Reshaping an antibody against a STAS-like domain

The surface this antibody covers is mostly helical, with greasy side chains set among lysines, arginine and glutamates. It belongs to a STAS-like domain-containing protein from Cyclobacteriaceae.

The target sequence is: MRKDIEKALELEAFVTFDFSGVEFISHSFADECFGKLLLSMKIEELKRKTTFKDANTLVKRTIAFALKERLLQLETA

The starting antibody Fv is: VH: EVQLQQSGAELVRPGSSVKISCKGSGYDFTDSDMNWVKQRPGQGLEWIGQILVYKGLTNYNGKFKGKATLTADKSSSTAYMQLSSLTSEDSAVYFCASASRDDWGEKFFWGQGTSVTVSS VL: DIVLTQSPASLTVSLGQRATISCRASESLDFFGLNELHWYQQKPGQPPKLLIYRASNLESGIPARFSGSGSRTDFTLTINPVEADDVATYYCQQSESIRLTFGGGTKLEIK

Heavy and light chain residues carry the prefixes H: and L:, and target residues have none. Numbering runs sequentially along each chain rather than following an antibody scheme. Every structure and binding change here is computed, not measured. Each mutant is compared with its parent, the best design so far.

Is a mutant with H:L52V, H:L57F and L:F32L predicted to bind better or worse than the parent? Far worse. In CDR-H2, the shorter H:Val52 almost loses touch with Leu72, though H:Phe57 spreads across Leu72, Gln73 and Thr76. In CDR-L1, L:Leu32 keeps the old ring's contact with Phe52 but trades Lys47 for Lys60 and Ile63. The whole antibody shifts, so blame is hard to assign.

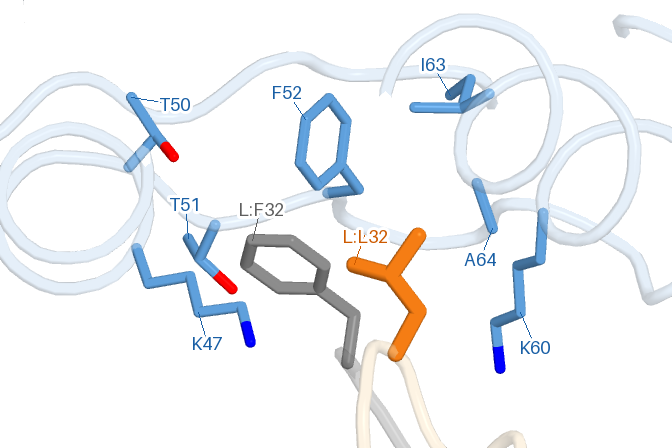
L:F32L near Lys47, Phe52 and Lys60, with the old side chain gray, the new one orange and target residues blue. These views use one predicted model apiece and draw its polar contacts as dashes; some don't hold up in repeat predictions, and the text doesn't count them.

Do L:L34W and L:S95A leave predicted affinity intact? No, it drops. The bulky tryptophan in CDR-L1 keeps Lys60 but exchanges Arg61 for Ala64, and H:Arg101 loses its salt bridge to Glu69. L:Ala95 in CDR-L3 still hydrogen-bonds to Lys68, since that bond uses the backbone.

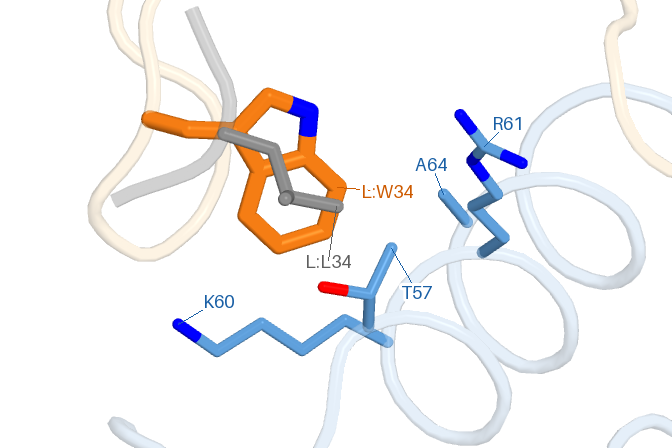
L:L34W with Thr57, Lys60, Arg61 and Ala64.

Would L:F32L, L:L34V and L:I98L disrupt binding? Yes, the model has it weakening. L:Leu32 again gives up Lys47, and L:Val34 no longer reaches Arg61. In CDR-L3, L:Leu98 retains Leu71 and Leu72 and adds Lys68. The smaller CDR-L1 side chains may cover too little of the long lysine and arginine stems, which offer nonpolar surface beneath their charged tips.

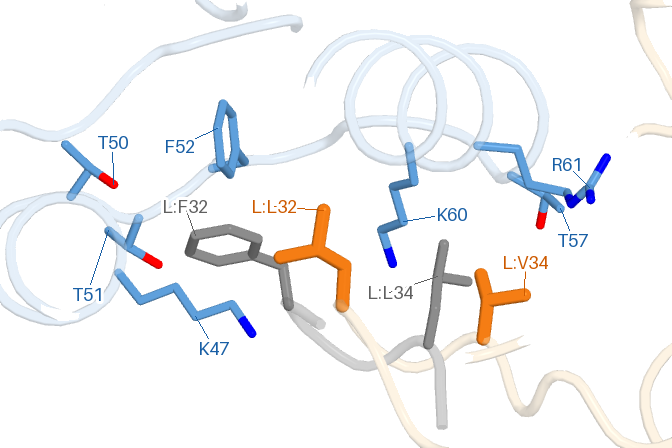
L:F32L and L:L34V near Lys47, Phe52, Lys60 and Arg61.

How does predicted binding compare after H:Q50I, H:R101W and L:F32T? It is far worse. H:Gln50 only grazes Leu72 in the parent, but the other changes remove a CDR-H3 salt bridge to Glu69 and the ring lying against Lys47 and Phe52. The mutant has no reliable docked structure, so its contacts cannot be read.

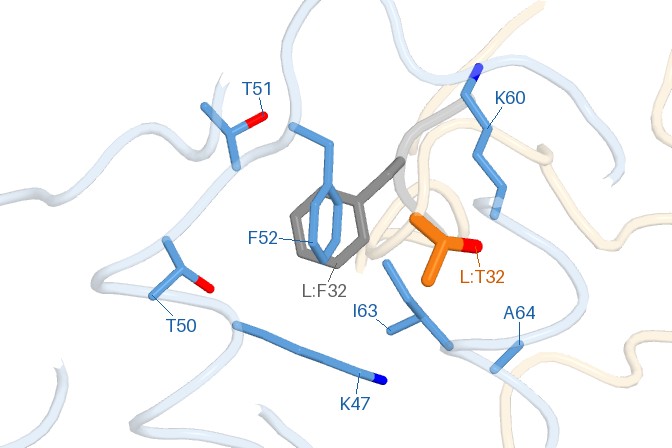
L:F32T near Lys47, Phe52 and Lys60.

Does predicted affinity survive H:D102L and H:W104F in CDR-H3? It actually increases. H:Leu102 gives up the aspartate's hydrogen bonds to His27 and Arg61 and finds no steady partner. Where the tryptophan lay against Phe65 and Lys68, H:Phe104 settles against Leu58, Arg61, Thr62 and Phe65. The smaller ring may fit this face better, though neither change is tested alone. This mutant becomes the parent.

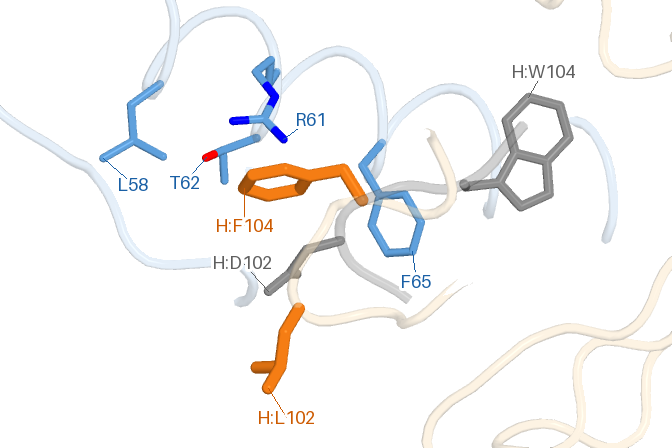
H:W104F and H:D102L near Leu58, Arg61, Thr62 and Phe65, with the old binder laid onto the new pose.

Are H:R101Q and L:G33F expected to disturb binding? Yes, it suffers. Neutral H:Gln101 stays against Phe65 but cannot form a salt bridge with Glu69, which pairs with H:Lys55 instead. L:Phe33 loses the glycine's backbone hydrogen bond to Lys60 and gains nothing lasting, perhaps because CDR-L1 needs glycine's flexibility there. H:Phe104 also slips off Leu58, Arg61 and Thr62.

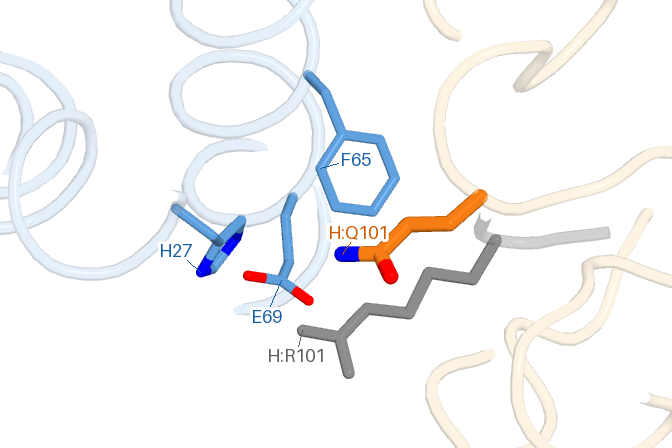
H:R101Q with His27, Phe65 and Glu69.

Would H:Y54E with L:S95T bind better or worse? Worse, by prediction. H:Tyr54 in CDR-H2 rests on Glu69 and hydrogen-bonds to it, whereas a glutamate makes no stable contact, plausibly because the acids repel. L:Thr95 preserves the backbone bond to Lys68. Elsewhere, H:Asp103 loses its salt bridge to Arg61.

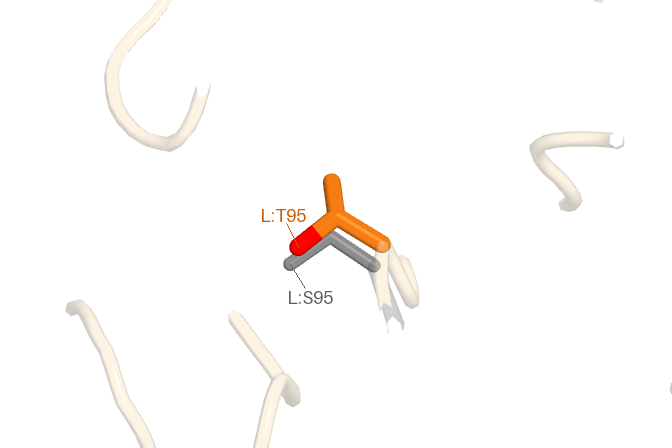
L:S95T, with no target residue close enough to be drawn.

Is modelled affinity intact after H:L57V, H:F104D and L:R54S? No, it falls. H:Val57 keeps Leu72 but lets go of Gln73. H:Asp104 abandons all of the ring's packing, as one might expect of a small acid facing Leu58 and Phe65. In CDR-L2, L:Ser54 removes a positive charge uncomfortably close to Arg61, but also the arginine's packing against it.

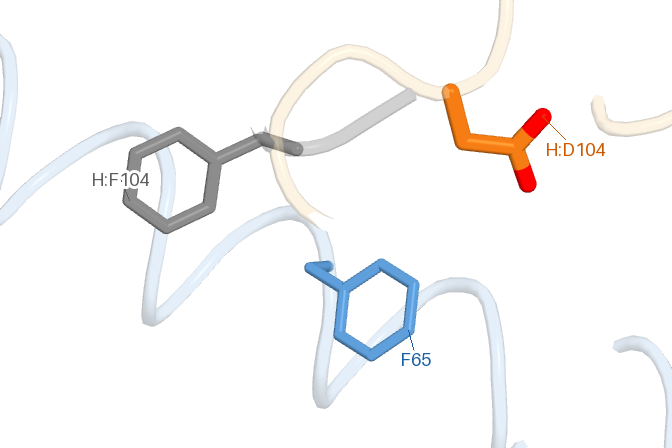
H:F104D beside Phe65, with the old binder laid onto the new pose.

Would H:N59R and L:L34F disrupt predicted binding? Yes, severely. H:Arg59 in CDR-H2 stays on Leu72 and adds a salt bridge to Glu75, while L:Phe34 adds Thr57 and Ala64 to the leucine's Lys60 and Arg61. Both look attractive locally. H:Asp103 does lose its pairing with Arg61, but L:Glu36 takes that up, so the contacts do not readily explain the size of the fall.

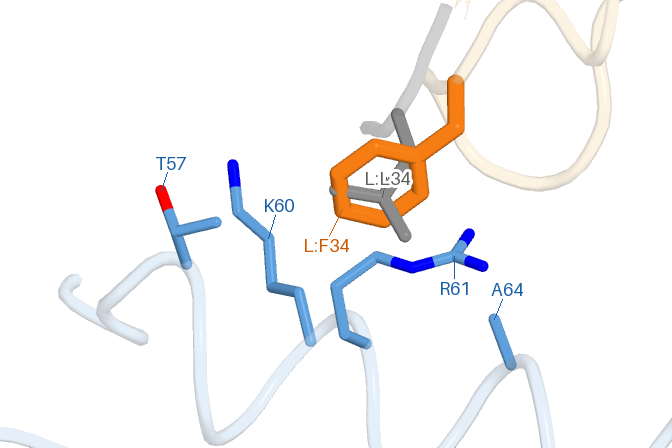
L:L34F with Thr57, Lys60, Arg61 and Ala64.

Is a mutant carrying H:V53I, H:K107M and L:R99K expected to bind better or worse? Better. Neither heavy chain position holds onto the target before or after, and L:Lys99 in CDR-L3 keeps the arginine's salt bridge to Glu75. Around them, H:Leu102 meets Phe65, H:Phe104 trades Leu58 and Arg61 for Lys68, and H:Lys55 replaces H:Arg101 as the partner of Glu69. The benefit may be indirect, through the way the loops sit. This mutant is the new parent.

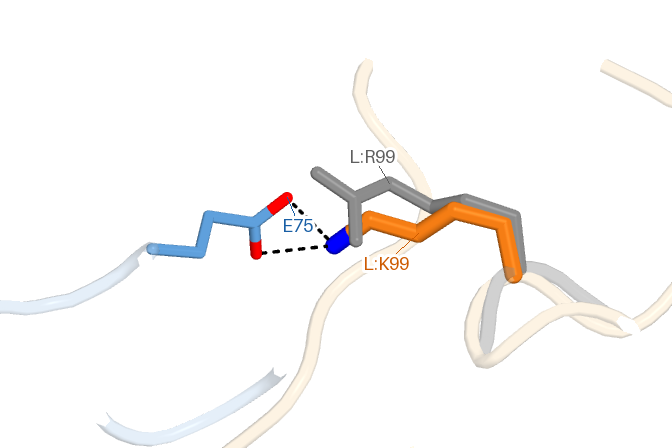
L:R99K beside Glu75.

Do H:F104Y, L:F31D and L:R54W preserve predicted affinity? No, it drops sharply. H:Tyr104 still lies against Phe65 and Lys68, and L:Trp54 still against Arg61. The conspicuous difference is in CDR-L1, where L:Phe31 nestles among Ile43, Lys47, Ala64, Leu67 and Lys68. Aspartate forms salt bridges with the lysines but leaves the greasy residues, and neighboring L:Phe32 loses Ile43 and Leu46. Charge pairing seems a poor substitute for that packing.

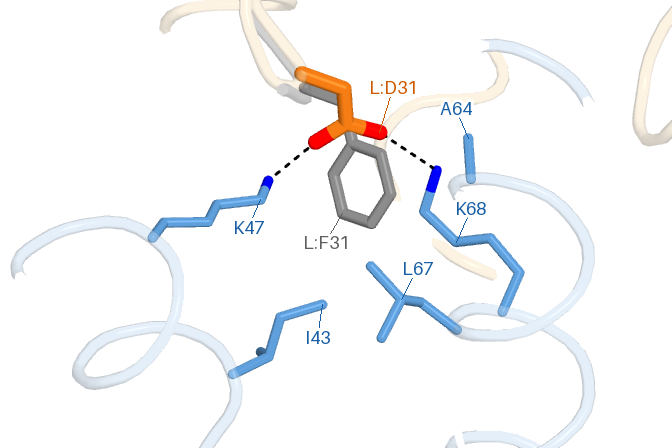
L:F31D among Ile43, Lys47, Ala64, Leu67 and Lys68.

Would L:E36K and L:K99L upset binding? Yes, the predicted loss is large. L:Glu36 in CDR-L1 pairs with Lys68, and with its charge reversed it merely brushes Ala64. L:Leu99 has no charge to offer Glu75 and loses steady contact. L:Phe31 also comes away from Ile43 and Lys68, so the cost probably extends beyond the broken salt bridges.

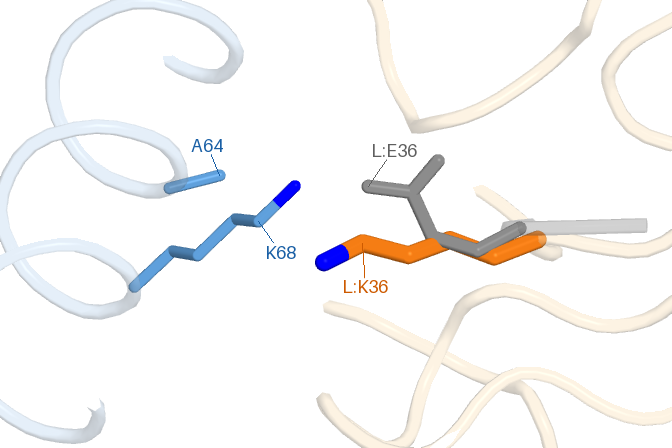
L:E36K with Ala64 and Lys68.

Where do H:L52H, H:R101Y and L:I98H leave computed binding? Far below the parent. H:Arg101 only skims His27 by now, but H:Leu52 rests on Leu72, and L:Ile98 on Lys68, Leu71 and Leu72. Polar histidines likely suit these leucines poorly, though the mutant yields no trustworthy pose to check.

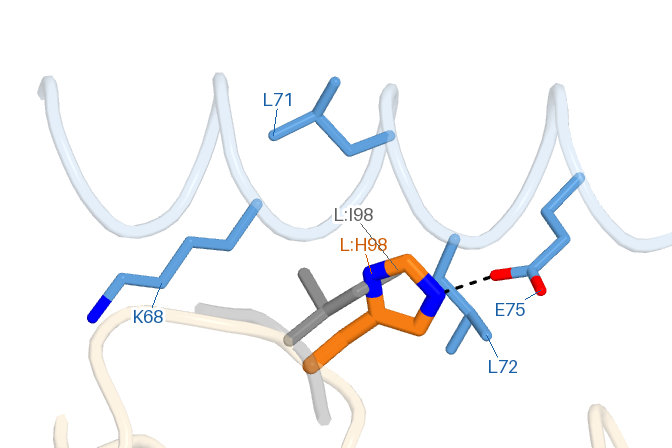
L:I98H near Lys68, Leu71, Leu72 and Glu75.

Does modelled affinity hold up with H:K55Y, L:I98K and L:K99F? No, it falls steeply. Aromatic rings replace the lysines that pair with Glu69 and Glu75, while a positive charge replaces the isoleucine beside Lys68, Leu71 and Leu72. Each looks chemically mismatched, but with no dependable placement for the antibody this remains an inference.

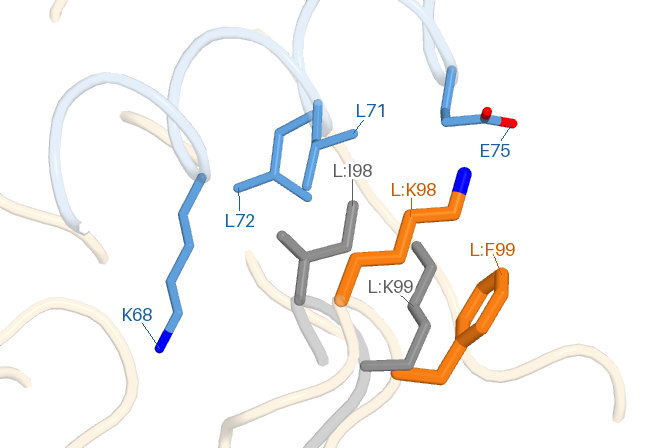
L:I98K and L:K99F near Lys68, Leu71, Leu72 and Glu75.

Would H:K55D, L:F32D and L:S95Q disrupt binding? Yes, it is predicted to weaken. H:Asp55 turns a salt bridge with Glu69 into a meeting of like charges. L:Asp32 hydrogen-bonds to Thr51, the Phe52 backbone and Lys60, but surrenders the ring's packing on Ile43, Leu46, Lys47 and Leu67. L:Gln95 keeps the backbone bond to Lys68.

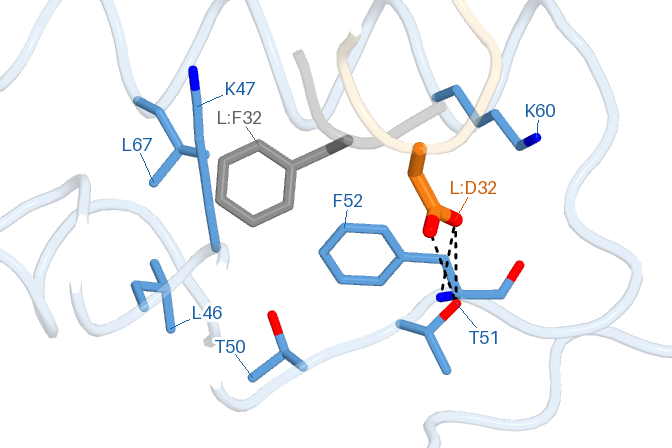
L:F32D near Leu46, Lys47, Thr51, Phe52, Lys60 and Leu67.

The best design overall carries H:D102L and H:W104F together with H:V53I, H:K107M and L:R99K. It is predicted to bind better than the starting antibody, with moderate confidence in the modelled interface.

Its sequence is: VH: EVQLQQSGAELVRPGSSVKISCKGSGYDFTDSDMNWVKQRPGQGLEWIGQILIYKGLTNYNGKFKGKATLTADKSSSTAYMQLSSLTSEDSAVYFCASASRLDFGEMFFWGQGTSVTVSS VL: DIVLTQSPASLTVSLGQRATISCRASESLDFFGLNELHWYQQKPGQPPKLLIYRASNLESGIPARFSGSGSRTDFTLTINPVEADDVATYYCQQSESIKLTFGGGTKLEIK

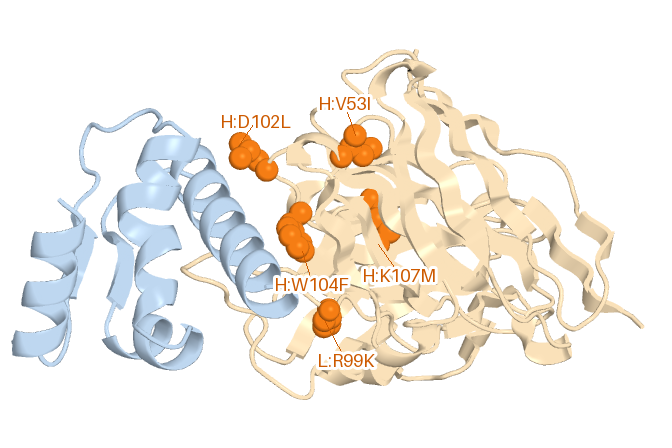
The whole final complex, target in pale blue and binder in pale orange, with side chains that differ from the start as orange spheres.

What does this target want? With the caution that changes always come in groups, the predictions favor nonpolar packing in several places. L:Phe31 and L:Phe32 together cover Ile43, Leu46, Lys47, Phe52, Ala64 and Leu67. H:Leu102 and H:Phe104 cover Phe65. H:Leu52, H:Leu57 and L:Ile98 gather around Leu72, with H:Asn59 alongside. L:Leu34 lies against Lys60 and Arg61, and mutants with larger or smaller residues there all fare worse.

Around this packing, the predictions favor complementary charges: H:Lys55 for Glu69, L:Lys99 for Glu75, H:Asp103 for Arg61, L:Glu36 for Lys68 and L:Glu96 for Lys47. L:Gly33 and L:Ser95 contribute backbone hydrogen bonds. The bond from L:Ser95 survives each replacement, although none of those mutants improves.

The predictions argue against swapping the interface phenylalanines for acids, putting polar residues against Leu71 and Leu72, or placing like charges opposite Lys68 and Glu69. Extra salt bridges and hydrogen bonds do not appear to repay the loss of well-fitted nonpolar packing.